The target was glutaredoxin from Bacillaceae: MTEQNVVVYVSDNCSQCHELTAQLDRWGIEYTEKNISRHKAYTQEMQSHDIYGTPAVFINDYKILGFQKQRLRDALMVKGGRSVFQEKQPFFKKQ

The starting design was a 63-residue minibinder: MRIVKIKVEDDNGEIYEQNVVISPKNPEKVYEYIKEMAEDMSPEAAEKLLKALEKAIKEVEEE

Every gain, loss or lack of change described here, like every structure, was computed rather than measured.

The first step made two swaps, Q18I/Y33A, in the starting design, which served as the template. Binder Q18, on strand 2, had lain against target G53 and hydrogen-bonded to the T54 backbone. Binder Y33, on helix 1, had contacted target I51, Y52, G53 and L65 and bonded to the G53 backbone. Predicted binding was weaker, and the pair was dropped. Both new side chains only grazed the target. Neither can form hydrogen bonds, and alanine lacks the ring's bulk, so either swap could have been responsible.

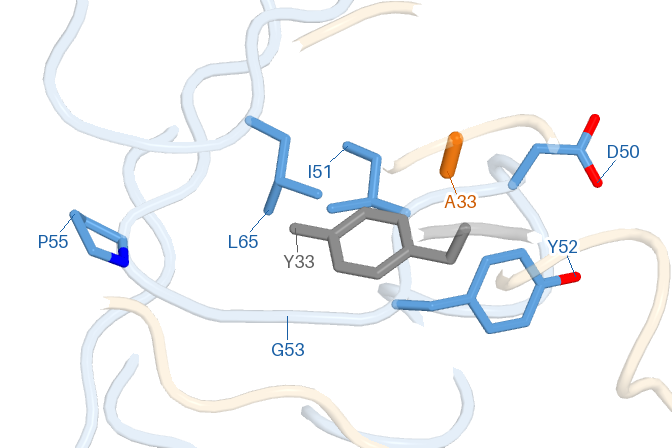
Y33A beside target I51, Y52, G53 and L65, with the old side chain in gray, the new one in orange and target residues in blue. Each close-up shows one of several predicted models, with close polar atoms joined by dashes; a bond that most other predictions lack is treated as absent in the text.

The next step was K5R on strand 1, where the lysine had only brushed target N13. Predicted binding was essentially unchanged, and the template kept K5. Arginine made the same marginal contact, which suggests that one long, positive side chain served as well as another at this edge of the interface.

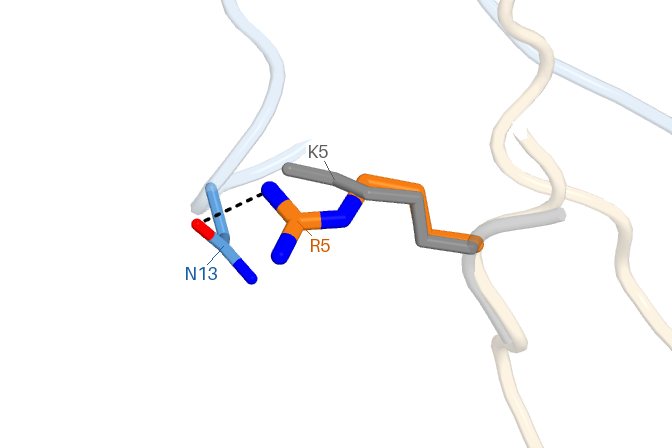
K5R next to target N13.

Q18Y/N19L replaced neighbors on strand 2. Alongside the bond from binder Q18 to target T54, binder N19 had touched target C14, hydrogen-bonded to the N13 backbone and paired its own backbone with that of T54. The calculation strongly disfavored the pair, which was discarded. The binder could not be placed reliably, so its new contacts were unknown. Losing both side-chain amides may have loosened the strand, but the effects of the swaps could not be separated.

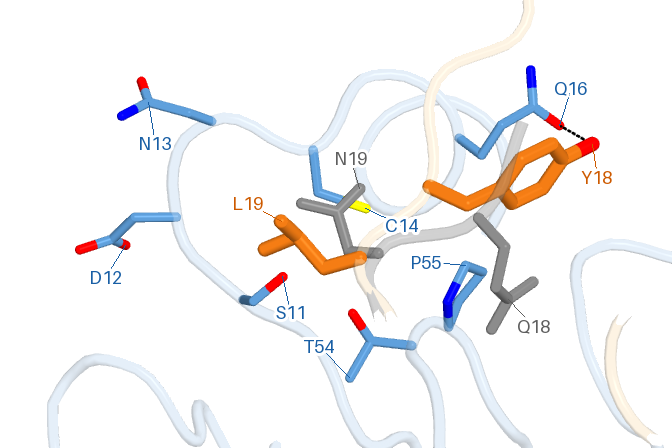
Q18Y/N19L with target N13, C14, T54 and nearby residues.

Q18F changed only the glutamine that met target G53 and the T54 backbone. Predicted binding weakened, and Q18 stayed. The phenylalanine barely reached target C14 and T54, while binder V30 lost its contact with target Y52. The ring apparently gave up a hydrogen bond without finding a pocket to fill.

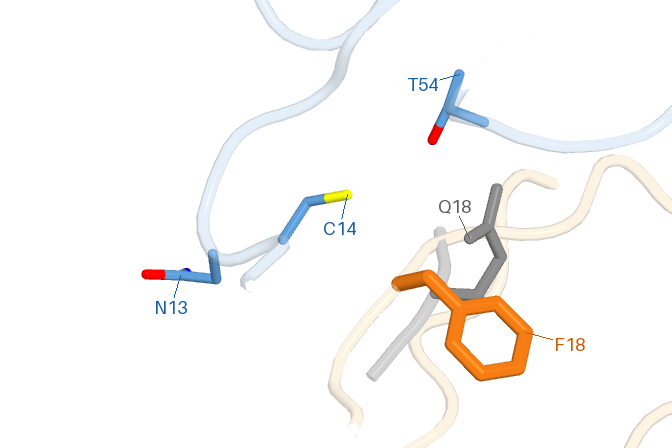
Q18F near target N13, C14 and T54, with the old binder laid onto the new pose.

K35L altered a helix 1 lysine that had made no lasting contact with the target. The calculation was indifferent, and the swap was not kept. Leucine did not engage the target either, so its added hydrophobic surface probably had nothing there to bury against.

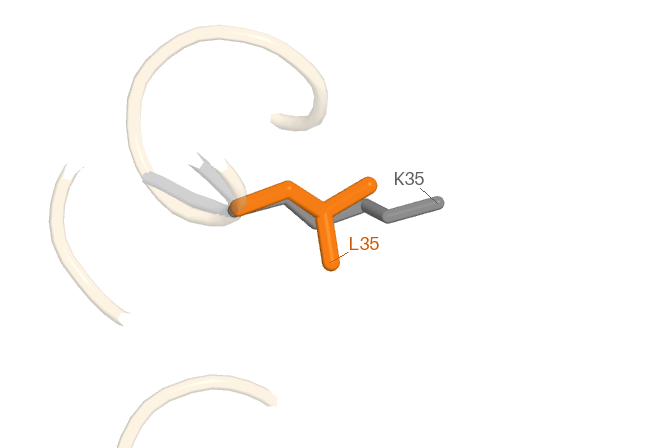
K35L with the old binder laid onto the new pose and no target residue close enough to draw.

Q18R put a longer, positive side chain in place of the glutamine bonded to the target T54 backbone. The calculation disfavored it, leaving the template as it was. Arginine rested against target G66 but made neither the G53 contact nor the T54 bond. Although arginine is a good hydrogen-bond donor, its donor groups probably sat too far out to stand in for the amide.

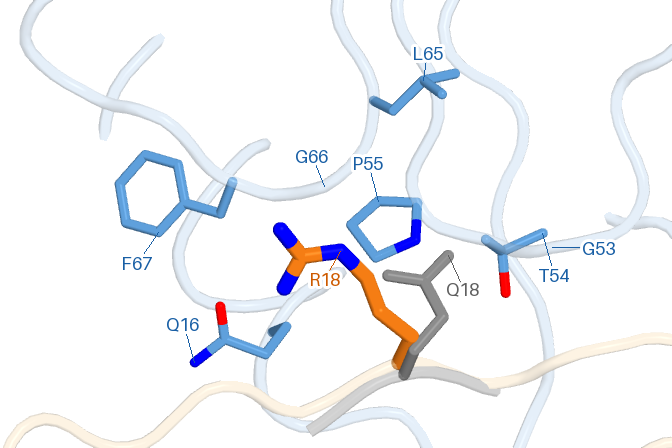
Q18R among target G53, T54, P55, L65 and G66.

Q18D placed a shorter, negative side chain at the same site by target G53 and T54. Predicted binding was weaker, and the swap was dropped. The modelled pose was too uncertain to show contacts. Aspartate has less reach than glutamine and its carboxylate cannot donate a hydrogen bond, so the result fit a need for both the length and the chemistry of glutamine.

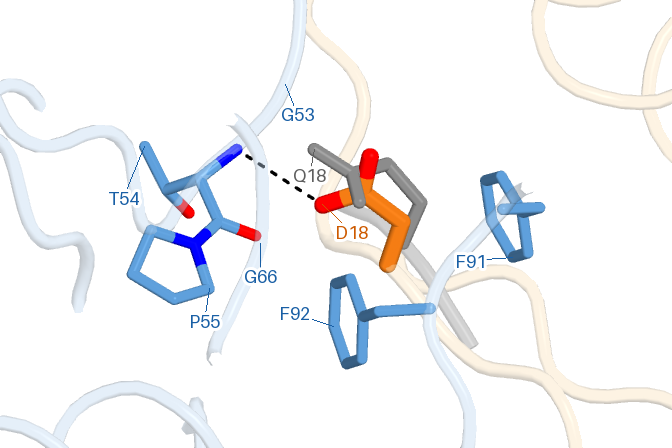
Q18D with target G53, T54, P55, G66, F91 and F92.

E36P replaced a helix 1 glutamate that had lightly touched target L65. This step was disfavored by the calculation and was not carried forward. Proline held no steady contact with the target, and binder E17 no longer lay against target Q16. Because proline lacks the backbone NH that a helix relies on, distortion of helix 1 was a plausible cause.

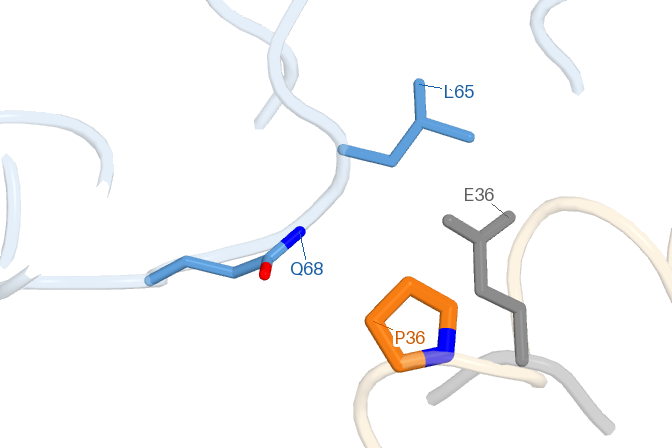
E36P near target L65 and Q68, with the old binder laid onto the new pose.

Y33H exchanged the tyrosine that sat against target I51, Y52, G53 and L65 and bonded to the G53 backbone. Predicted binding was stronger, and this design became the template. Histidine touched the same residues but bonded to the backbone of target Y52 instead. On strand 2, binder I15 gained a backbone hydrogen bond to target Q16, and binder E17 added contacts with target C14 and S15. The smaller polar ring may have filled the site while letting the strand settle more closely.

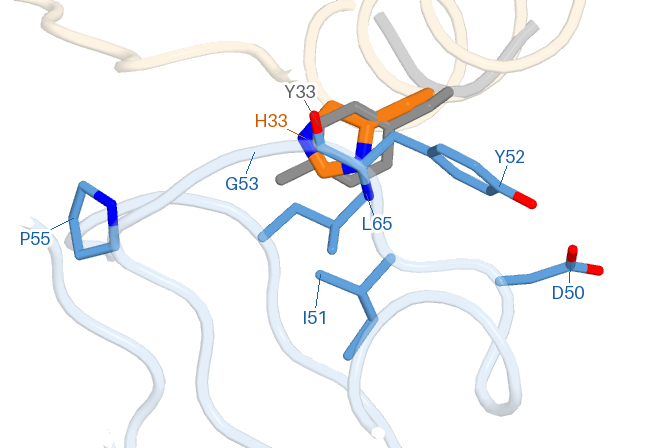
Y33H beside target I51, Y52, G53 and L65.

K5R was then tried on the H33 template, where the lysine still only skimmed target N13. The calculation showed no real preference, so K5 remained. Arginine came near target N13 and S15, but seemingly too loosely to matter.

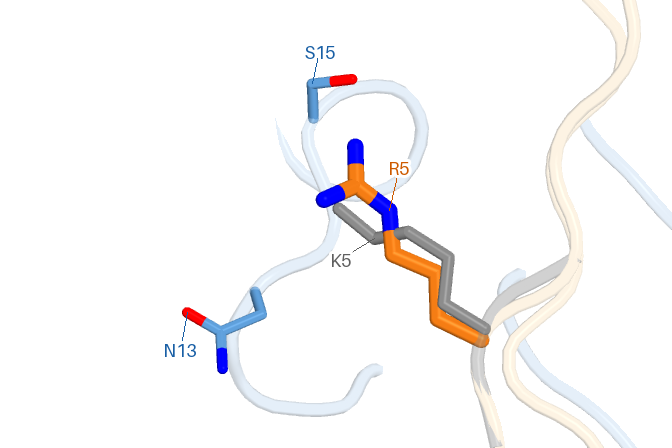
K5R near target N13 and S15.

E17F/M37S changed both strand 2 and helix 1. Binder E17 had lain against target C14 and Q16 within a network of hydrogen bonds to S15 and Q16, and binder M37 had covered target L65 and G66. Predicted binding was much weaker, and neither swap was kept. No dependable pose emerged. Phenylalanine cannot make glutamate's side-chain hydrogen bonds, and serine offers little of methionine's nonpolar surface, so either loss or both could have mattered.

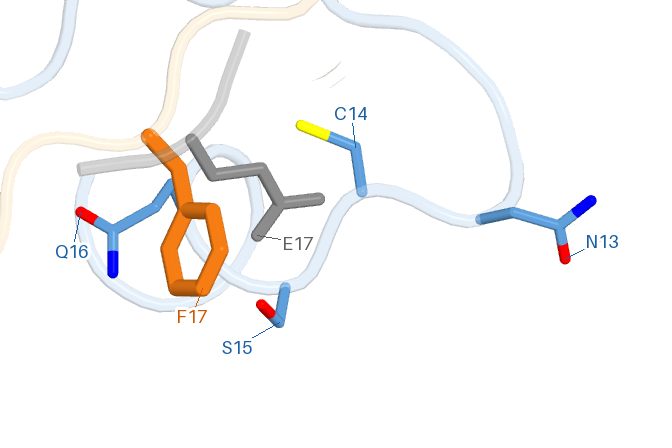
E17F with target N13, C14, S15 and Q16.

E17Q removed the charge from that same glutamate, which faced target C14, S15 and Q16, while preserving its shape. Predicted binding held about level, and the template retained E17. Glutamine kept a hydrogen bond to target S15, along with packing and a backbone bond to Q16, though the rest of the network lapsed. The negative charge therefore seemed dispensable when a polar group of similar reach remained.

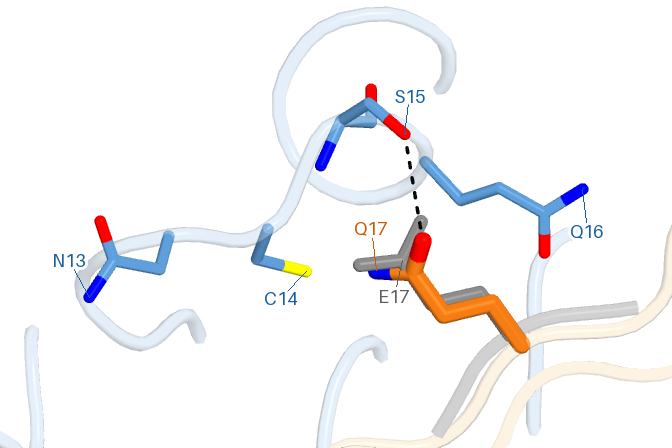
E17Q with target N13, C14, S15 and Q16.

D40W replaced a helix 1 aspartate that had hydrogen-bonded to target Q68 and formed a salt bridge with target R71. The calculation favored the swap, and W40 joined H33 in the template. Tryptophan gave up both polar bonds but still lay against Q68 and R71. A broad indole ring can pack well along glutamine and arginine side chains, which may have been worth more than a salt bridge competing with water.

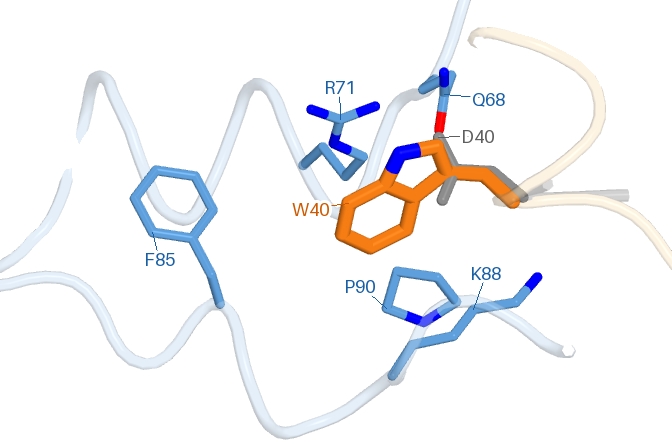
D40W among target Q68, R71, F85, K88 and P90.

With W40 in place, H33Y restored tyrosine where histidine had contacted target I51, Y52, G53 and L65 and bonded to the Y52 backbone. Predicted binding became far weaker, so H33 stayed. Tyrosine met the same residues, but its hydrogen bond returned to target G53. Binder E17 lost hydrogen bonds with target Q16, and binder M37 lost touch with target G66. This again suggested that the ring at position 33 influenced how the rest of the binder sat, although the contacts did not fully explain the size of the drop.

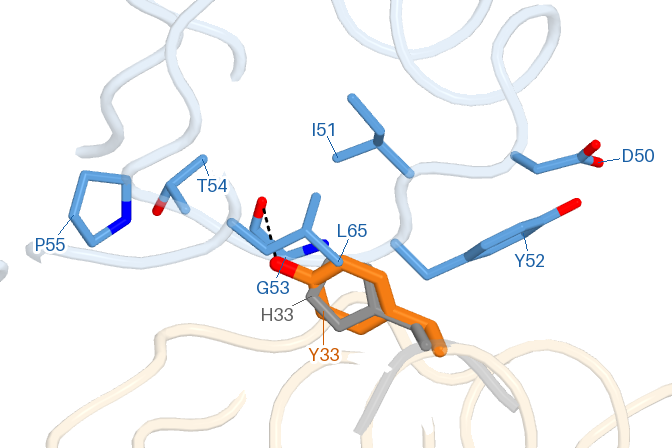
H33Y beside target I51, Y52, G53 and L65.

M1Q/K5R changed two residues near the binder's N-terminus. In this template, M1 had rested on target T43, while binder K5 had touched target N13 and bonded to its backbone. The pair gave stronger predicted binding, and both swaps entered the template. Binder Q1 hydrogen-bonded to target Q47, whereas R5 only grazed target N13 and S15. The new bond was a plausible contributor, since K5R had been neutral on earlier templates, but M1Q was never tried alone and the gain could be assigned only to the pair.

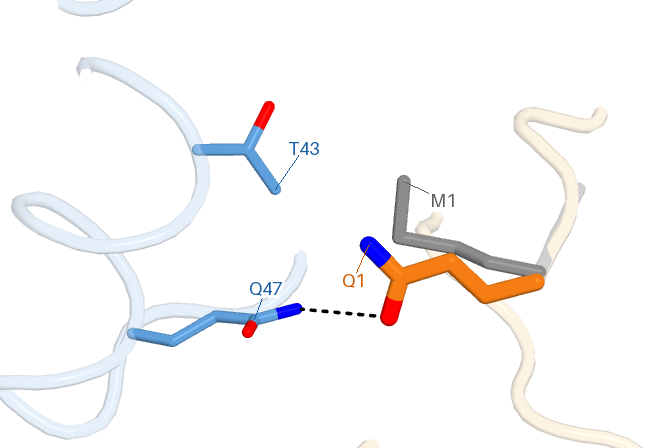
M1Q near target T43 and Q47.

W40V put a small, branched side chain in place of the tryptophan, which by now contacted target K88, Q89 and P90 as well as Q68 and R71. The calculation heavily disfavored it, and W40 was retained. Valine reached only target R71, and the backbone hydrogen bond between binder E39 and target F91 disappeared. Being hydrophobic was apparently not enough, as the large ring seemed necessary to engage the target's C-terminal loop.

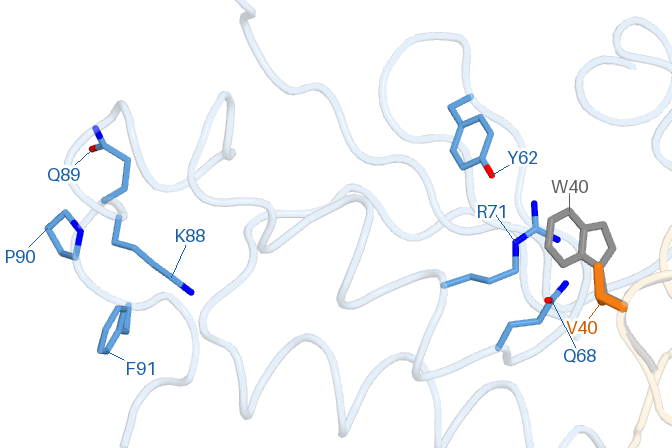
W40V among target Q68, R71, K88, Q89, P90 and F91.

I15S altered a strand 2 isoleucine that had hydrogen-bonded to target Q16 through its backbone. Predicted binding stayed about the same, and the template kept I15. Serine preserved that bond, as might be expected of a contact that does not use the side chain. The bond between binder E39 and target F91 was lost here too, suggesting that it was not essential by itself.

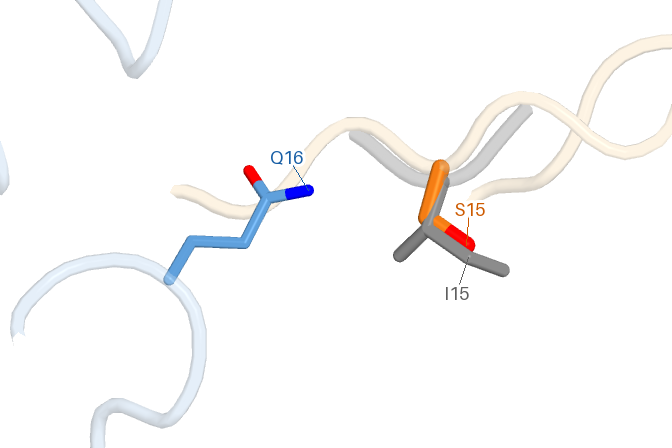
I15S next to target Q16.

The best design overall carried M1Q/K5R/Y33H/D40W, with a confidently modelled interface and much stronger predicted binding than the start: QRIVRIKVEDDNGEIYEQNVVISPKNPEKVYEHIKEMAEWMSPEAAEKLLKALEKAIKEVEEE

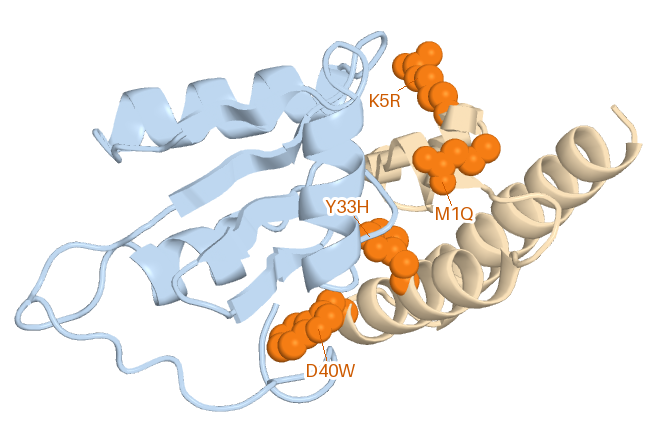
The whole final complex, with the target in pale blue, the binder in pale orange and side chains that differ from the start as orange spheres.

Against this glutaredoxin, the predictions favored a binder that combined a hydrogen-bonding strand with a closely packed helix. On strand 2, the backbones of binder N19 and V21 paired with target T54 and Y52. Glutamine was preferred at position 18, where it bonded to the target backbone at T54 and P55. Position 17 accepted glutamate or glutamine against target S15 and Q16.

On helix 1, the calculation favored histidine over tyrosine at position 33, against target I51, Y52, G53 and L65. It also favored a large aromatic, tryptophan, at position 40, between target Q68, R71 and the K88 to P90 loop. Around these, binder M37 covered target L65 and G66, and binder K29 and E36 formed salt bridges with target D50 and K63, respectively. Binder Q1 and R5 were favored together, while positions 15 and 35 tolerated the swaps tried.

The predictions argued against phenylalanine or a charged side chain at binder position 18, proline at 36 and a small side chain at 40. They also disfavored the paired swaps that removed polar side chains from positions 17 to 19, including those that shrank position 33 or 37 at the same time.